Biochemist: The target is the sulfur carrier subunit of molybdopterin synthase from Piscirickettsiaceae, and the binder is an antibody Fv.

Target sequence: MLNVLYFASFREVLGQAEEQLAAEYQTVNELLEALAQRGETWQQALRDNQNLQIAVNHDVAQRETTIKAGDEIAFFPPVTGG

Starting binder: VH: QVQLQESGPGLVKPSETLSLTCTVSGFSSILAEDHWVRQAPGKGLEWLGVIEFFGARAYNTPFTSRLTISVDTSKNQFSLKLSSVTAADTAVYYCARVAFSTSSHWGQGTLVTVSS VL: EIVLTQSPDFQSVTPKEKVTITCRASQSVGTVLHWYQQKPDQSPKLLIKHVSTLLSGIPSRFSGSGSGTDFTLTINSLEAEDAATYYCQQTSSTLFTFGQGTKLEIK

Predicted starting complex, target first:
């Protein structure tokens, strides 16, 4: 299982803070494509969002970053100060 | 290690604002979140709200009109203001820092009594 | 809002017995459910995250199981120090919630 976390406005727009998914994806990009199948809100918030920030196991990551079972993947906006 | 300590007045008059500060020491992940939870005497835990590292806030529905959570990064502090308090707001108030892939850290709690 | 309902509310138990506490969610939380222990006059302590993952330093007599809406915390051989109130918590939804708690006392 993957643990997928949504932060800031993503949490409200997508309607959840965390979900678990089967570990069927080799990269973050494959995960984003699967989430995009849910509909336009998911496409616009995540896959097609040029400002999307990603972390895998608390390390900043890229769409090409490999993922595996047990990984924690977080989606968040750019850090713009407090 | 992360340590949290609540501080603020232990007695608040009805209709006034309850104000608490949590002082945090130690390092934390950018994915950590800071929470306020309360527990009325003899009752269970009640989640009040959260402030994320990124500054976003979420409040439990009954408190959206009365609750403000804020952060002062220069002092490593986050705070709670609950306006228009009644005796029903008498509780032990806890601050907590939670990282989803690691452990949670809680303050020791502080009793706030709402009384005339 | 996702309501978590624990059972039982209270249980008086003998050391070395197996104890089972249940948590039922009003809608699915997948496996995004956690267990806390709170001893008298102490802060809550996270025991188990994501149903079954024990935190560092938690004795192996504690275990968790379940998914979706039905979850179980098990203490396989109760120790006197396990007398406490136990809470389940979900963090799946945008608004986090706790169960009402289960108090264990030593007979």
């Amino acid at each position: 299982m993957l643990n997928v976390l949504y932060f800031a406005s993503f949490r409200e727009v997508l309607g959840q803070a965390e979900e678990q998914l089967a570990a069927e994806y080799q990269t973050v990009n494959e995960l984003l494509e699967a989430l995009a199948q849910r509909g336009e809100t998911w496409q616009q918030a995540l896959r097609d969002n040029q400002n999307l920030q990603i972390a895998v196991n608390h390390d900043v990551a890229q769409r090409e970053t490999t993922i595996k079972a047990g990984d924690e993947i977080a989606f968040f906006p750019p850090v713009t100060g407090g | 290690q992360v340590q949290l300590q609540e501080s603020g007045p232990g007695l608040v008059k009805p209709s006034e604002t309850l104000s608490l500060t949590c002082t945090v020491s130690g390092f934390s992940s950018i994915l950590a979140e800071d929470h306020w939870v309360r527990q009325a005497p003899g009752k269970g835990l009640e989640w009040l709200g959260v402030i994320e590292f990124f500054g976003a806030r979420a409040y439990n529905t009954p408190f959206t009109s009365r609750l403000t959570i804020s952060v002062d990064t220069s002092k490593n502090q986050f705070s709670l203001k609950l306006s228009s308090v009644t005796a029903a707001d008498t509780a032990v108030y806890y601050c907590a820092r939670v990282a989803f892939s690691t452990s949670s850290h809680w303050g020791q709690g502080t009793l706030v009594t709402v009384s005339s | 809002e996702i309501v978590l309902t624990q059972s039982p509310d209270f249980q008086s138990v003998t050391p070395k017995e197996k104890v089972t506490i249940t948590c039922r969610a009003s809608q699915s939380v997948g496996t995004v459910l956690h267990w806390y222990q709170q001893k008298p006059d102490q802060s809550p302590k996270l025991l188990i995250k994501h149903v079954s993952t024990l935190l560092s330093g938690i004795p192996s007599r504690f275990s968790g199981s379940g998914s979706g809406t039905d979850f179980t915390l098990t203490i396989n051989s109760l120790e006197a120090e396990d007398a406490a109130t136990y809470y389940c918590q979900q963090t799946s939804s945008t608004l986090f919630t706790f169960g009402q708690g289960t108090k264990l006392e030593i007979k």

Where do they meet?

Structural biologist: Every structure and outcome here is a prediction, with no affinity measurements behind it. Numbering is sequential along each chain; binder residues carry VH or VL, and all others are the target's.

The site has a hydrophobic stretch, including L5, F7, F76 and V79, which VH L31, VH F54 and VH F100 cover. Nearby, R11 in a helix forms salt bridges with VH E33 and VH E52, while VL lies along A17 to Q20.

Biochemist: Let's compare each step with the parent sequence, meaning the best design so far. Does VL S92N bind more poorly, as my colleague thinks?

Structural biologist: Yes, it is predicted to. VL S92 in CDR-L3 makes a backbone-to-backbone hydrogen bond with A17. The variant has no reliable pose, but such a close approach may leave little room for asparagine.

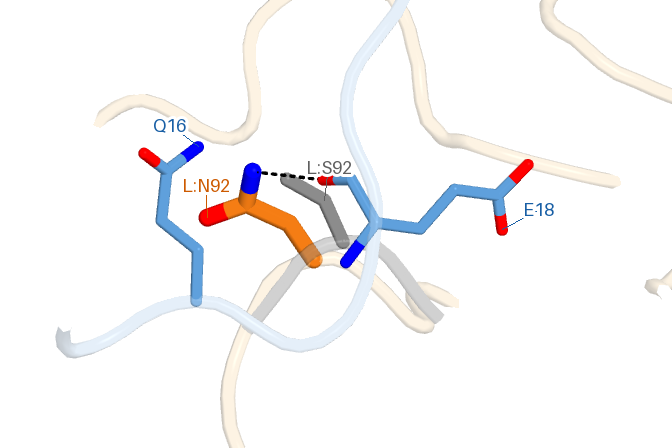
VL S92N near Q16 and E18, with the old side chain gray, the new one orange and target residues blue. Throughout, dashed lines are the polar contacts of just the one model drawn; the text goes by what most predictions agree on, which may be fewer bonds.

Biochemist: Would VH L31I, VH F54R, VL S92F and VL S93N together change binding?

Structural biologist: Yes, predicted binding weakens. In the parent sequence, VH L31 rests on F7, VH F54 covers F76 and V79, and both VL serines sit by A17. The new contacts are uncertain. Arginine seems ill suited to that hydrophobic patch, but no single mutation can be blamed.

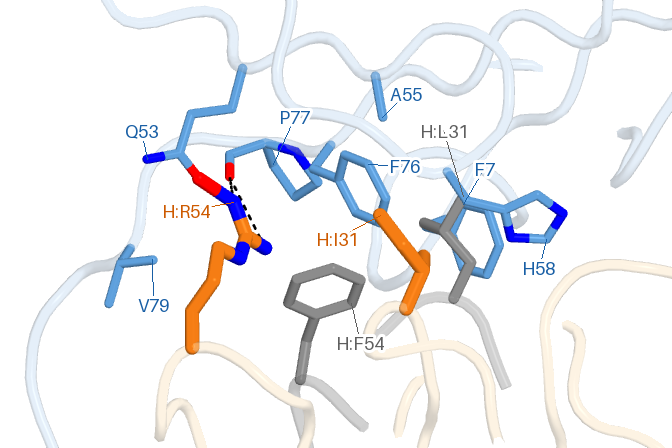
VH L31I and VH F54R near F7, F76 and V79.

Biochemist: Does VH F100K leave binding intact?

Structural biologist: Yes, essentially untouched in the prediction. This CDR-H3 phenylalanine lies against L5 and E72. Lysine retains only L5, presumably through its hydrocarbon stem. Gains elsewhere may compensate: VH I30 reaches F76, and the backbones of VH S101 and VL T94 hydrogen-bond to E72 and R11, respectively. Ties are not carried forward.

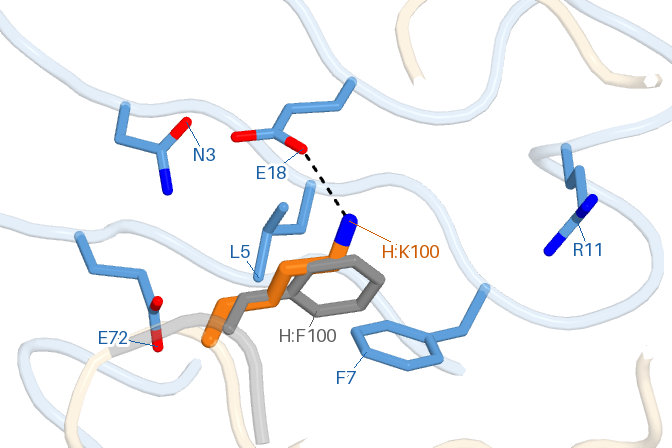
VH F100K near L5 and E72.

Biochemist: True or false: VH F100W would favor binding.

Structural biologist: False; modelled binding is about the same. Tryptophan keeps L5 and E72, reaches A55 and A74, and both contacts and hydrogen-bonds to H58. The wider footprint brings no evident benefit.

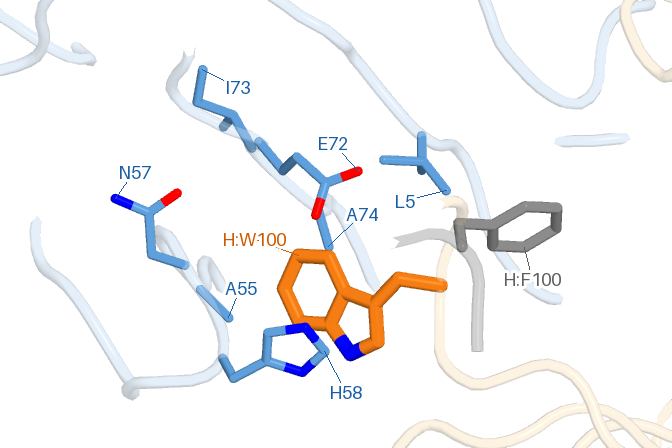
VH F100W near L5, A55, H58, E72 and A74.

Biochemist: Does VL H50Y undermine what the parent sequence does well?

Structural biologist: Yes, predicted binding drops. VL H50 in CDR-L2 sits against E18 and hydrogen-bonds to it. The variant cannot be placed with confidence; perhaps tyrosine is too long to preserve that bond.

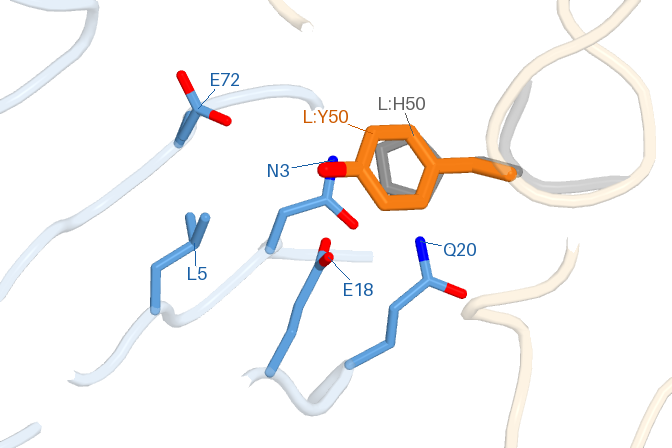
VL H50Y laid onto the earlier design's pose, near E18 and Q20.

Biochemist: My colleague expects poorer binding from VH F53L, VH A56F, VL T91W and VL T94H combined. Your opinion?

Structural biologist: The prediction agrees: far poorer. VH F53 only grazes V79, and VL T91 grazes A17 and E18, whereas VH A56 sits against A8 and VL T94 against R11, G15 and Q16. Enlarging the small residues may crowd the interface, though no dependable pose shows this.

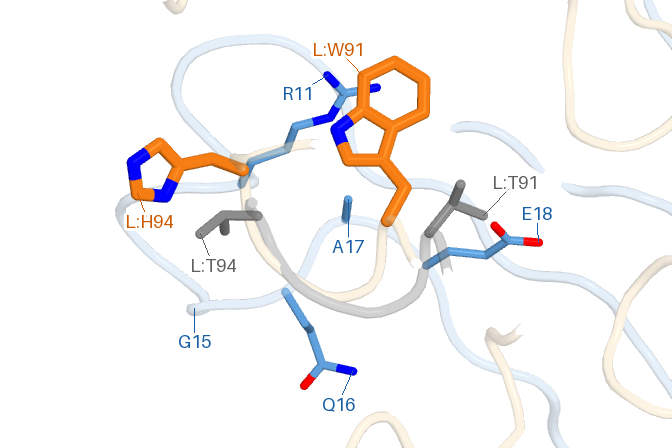
VL T94H and VL T91W near R11 and G15 to E18.

Biochemist: Would VL T31H bind any differently?

Structural biologist: Essentially no differently, by prediction. Histidine keeps this CDR-L1 position's hydrogen bond to Q20 and also leans against that residue, while VH S101 loses its bond to E72. Either polar side chain seems to suit Q20.

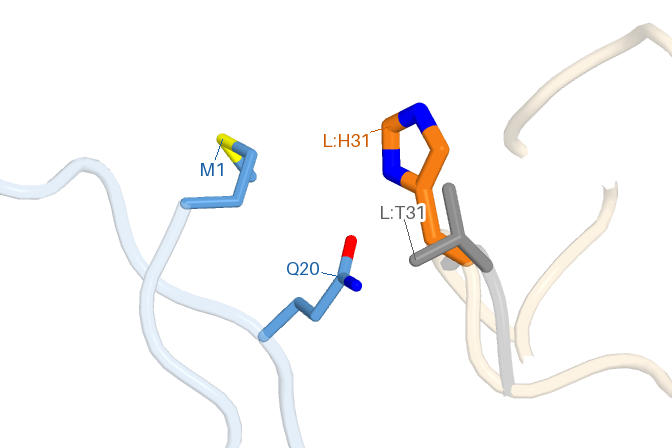
VL T31H near M1 and Q20.

Biochemist: Does binding survive VH E52V intact?

Structural biologist: No, predicted binding is severely impaired. VH E52 in CDR-H2 contacts F7, hydrogen-bonds to the A8 backbone and pairs with R11. The variant's pose is unresolved, but valine's side chain can supply neither polar interaction.

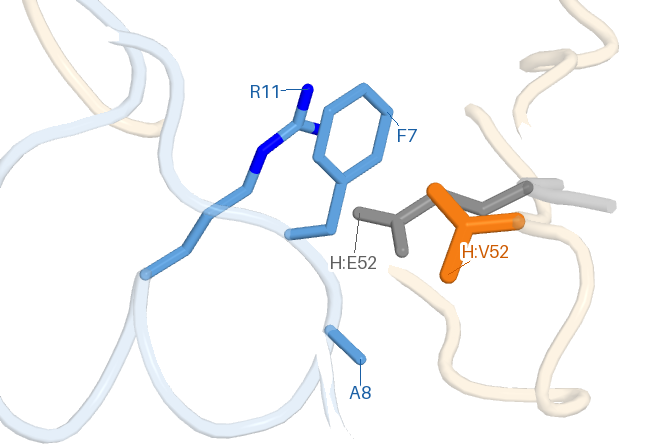
VH E52V near F7, A8 and R11.

Biochemist: True or false: VL H50W would favor binding.

Structural biologist: False; it is expected to disfavor it. No trustworthy pose shows what replaces histidine's bond to E18. Taken with tyrosine, this suggests that larger rings fit poorly here, even those able to donate a hydrogen bond.

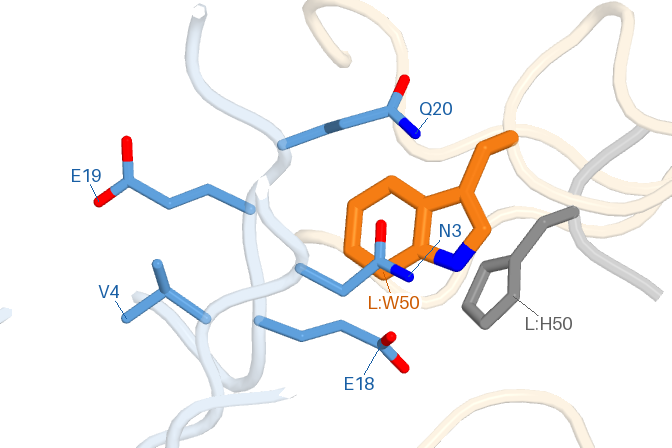
VL H50W near E18, E19 and Q20.

Biochemist: Does VH A56S undermine the parent sequence?

Structural biologist: No, it keeps pace in the model. Serine, similarly small, rests on A8 as alanine does, although VH S101 loses its hydrogen bond to E72. The starting design remains the parent sequence.

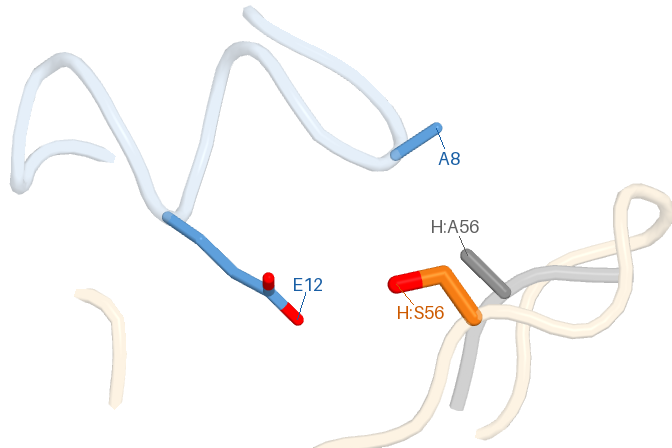
VH A56S near A8 and E12.

Biochemist: Is it true, as my colleague suspects, that VH I30F binds more poorly?

Structural biologist: No, it is predicted to bind more strongly and becomes the parent sequence. This CDR-H1 isoleucine has no consistent contact, while phenylalanine brushes H58, V60 and F76. Its longer reach may help, but the contacts explain the gain poorly, since VH E33 also loses contact with F7 and VH E52 its salt bridge to R11.

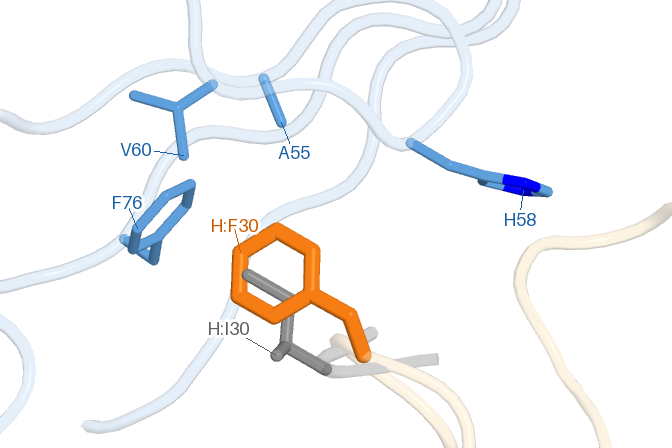
VH I30F near H58, V60 and F76.

Biochemist: Would VH E52F make any difference?

Structural biologist: Yes, computed binding is far weaker. Even without its salt bridge, the glutamate contacts F7 and hydrogen-bonds to the A8 backbone. Phenylalanine, like valine, gives no convincing pose, suggesting that this position needs a hydrogen-bond acceptor.

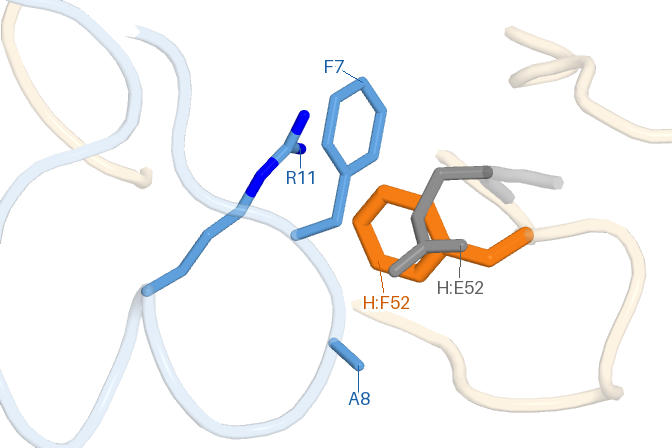
VH E52F laid onto the earlier design's pose, near F7, A8 and R11.

Biochemist: Does VH A58F leave binding intact?

Structural biologist: Yes, and predicted binding improves greatly, so it joins the parent sequence. Alanine at this CDR-H2 position makes no lasting contact, whereas phenylalanine lies against A8, R11 and E12, plausibly using the hydrocarbon portions of the charged residues. VH E33 regains F7, VH E52 regains its salt bridge, and the VL T94 backbone hydrogen-bonds to R11, so the ring may also steady that arginine.

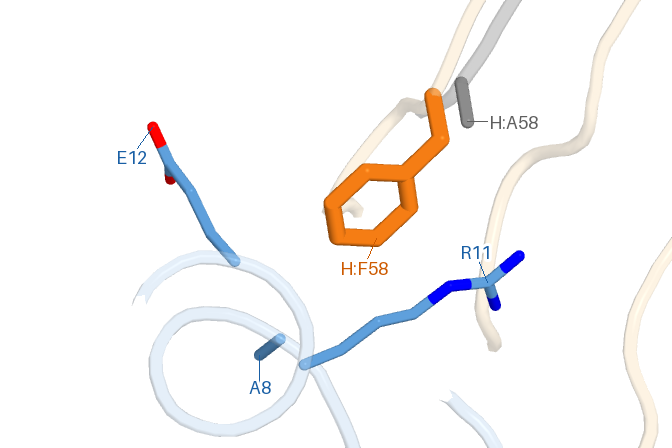
VH A58F near A8, R11 and E12.

Biochemist: True or false: VH F58Y would favor binding.

Structural biologist: False; it strongly disfavors predicted binding. Tyrosine still contacts R11 and E12 and adds hydrogen bonds to E12 and the A8 backbone. However, packing against A8 disappears, VL T94 loses its hydrogen bonds with R11, and VH F30 shifts from target H58 to V60. Accommodating the hydroxyl may cost more than its bonds repay.

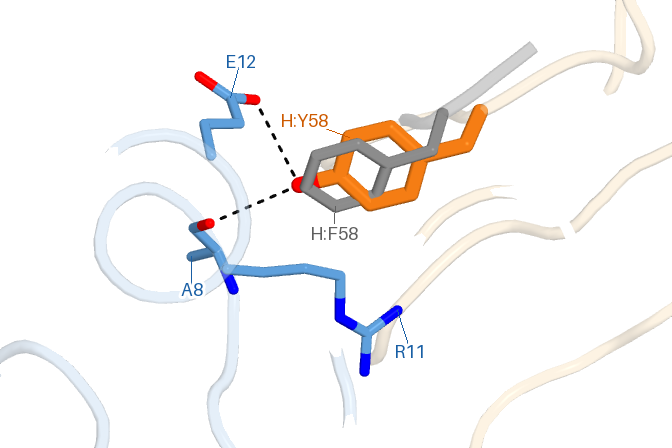
VH F58Y near A8, R11 and E12.

Biochemist: Does VH S101V undermine what the parent sequence achieves?

Structural biologist: No, predicted binding holds level. This CDR-H3 serine hydrogen-bonds to target H58 and, through its backbone, to E72. Valine merely skims N3, E18 and E72, so those bonds appear dispensable.

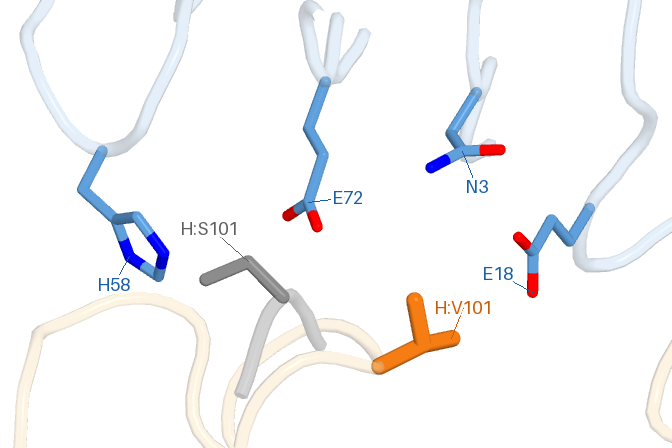
VH S101V near N3, E18, H58 and E72.

Biochemist: My colleague thinks VH F30H, VH S101Y, VL V32L and VL S92D together bind more poorly. Do they?

Structural biologist: Yes, far more poorly in the prediction. In the parent sequence, VH F30 contacts target H58 and F76, VH S101 bonds to H58 and E72, VL V32 contacts E18 and E19, and VL S92 pairs with the backbone of A17 and E18. Aspartate near E18 might be repelled, but with simultaneous mutations and no credible pose, the cause stays open.

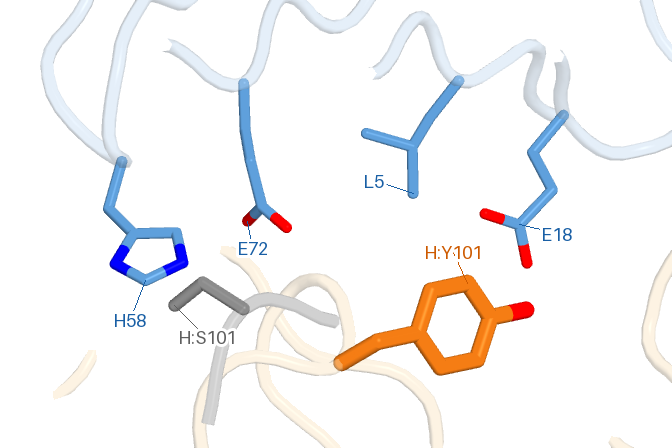
VH S101Y near L5, E18, H58 and E72.

Biochemist: Would VH E52D, VH F100S, VH S101G and VL S93A together alter binding?

Structural biologist: Yes, modelled binding strengthens, and all are carried forward. VH D52 keeps F7 and the A8 backbone bond but lacks the R11 salt bridge. VH S100 gives up L5 and F7 for contact and a backbone hydrogen bond with target H58. VH G101 drops the H58 bond but keeps its backbone bond to E72. VL A93 grazes G15 to A17 as serine does, and VH F58 loses A8. Smaller residues may let CDR-H3 settle better, but no mutation earns separate credit.

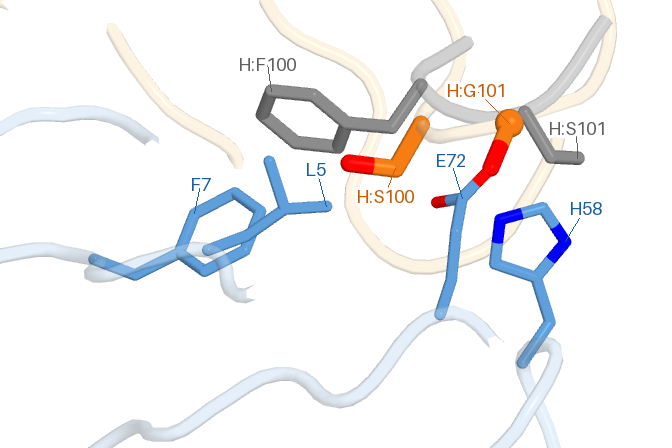
VH F100S and VH S101G near L5, F7, H58 and E72.

Biochemist: Does VH L31F leave binding intact?

Structural biologist: Yes, predicted binding is essentially unchanged, so leucine stays. Phenylalanine keeps F7 and adds target A55, H58, A74 and F76, while VL T94 gains a backbone bond with G15. But VH F30 loses F76 and VH F54 loses P77, so neighboring rings may be competing for one patch.

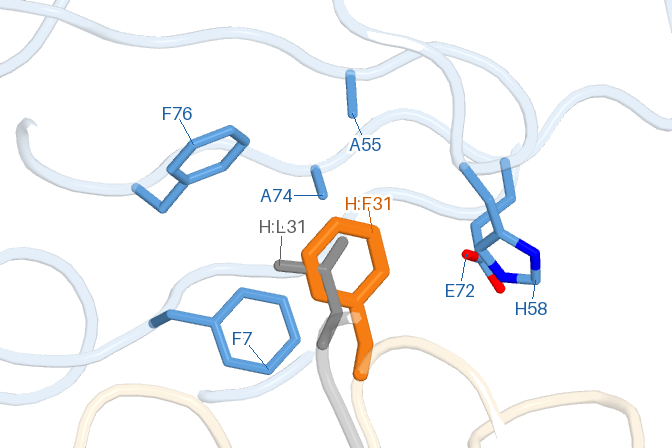
VH L31F near F7, A55, H58, A74 and F76.

Biochemist: Which design ranks highest overall?

Structural biologist: The one carrying VH I30F, VH E52D, VH A58F, VH F100S, VH S101G and VL S93A. It is predicted to bind far better than the start, with a confidently modelled interface.

Final binder: VH: QVQLQESGPGLVKPSETLSLTCTVSGFSSFLAEDHWVRQAPGKGLEWLGVIDFFGARFYNTPFTSRLTISVDTSKNQFSLKLSSVTAADTAVYYCARVASGTSSHWGQGTLVTVSS VL: EIVLTQSPDFQSVTPKEKVTITCRASQSVGTVLHWYQQKPDQSPKLLIKHVSTLLSGIPSRFSGSGSGTDFTLTINSLEAEDAATYYCQQTSATLFTFGQGTKLEIK

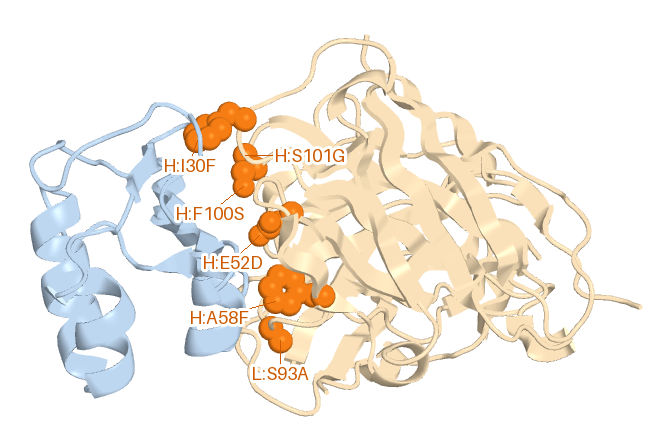
The whole final complex, with the target pale blue, the binder pale orange and side chains that differ from the start as orange spheres.

Biochemist: So what does this target want from a binder?

Structural biologist: The predictions favor phenylalanine at VH 58 against R11 and E12, and hydrophobic cover from VH F30, VH L31 and VH F54 around F7 and F76. They favor an acidic residue at VH 52 bonding to the A8 backbone, while VH E33 pairs with R11. On the VL side, they favor histidine at VL 50 against E18 and, more tentatively, small residues at VL 92 and VL 94 beside the target's backbone. VH 100 and VH 101 are more permissive, with small residues bonding through their backbones in the best design.

They argue against hydrophobic replacements at VH 52, larger rings at VL 50, asparagine at VL 92 and tyrosine at VH 58. Added aromatic bulk pays where a position previously falls short of the target, as at VH 30 and VH 58, but brings no predicted gain at the already engaged VH 31 and VH 100.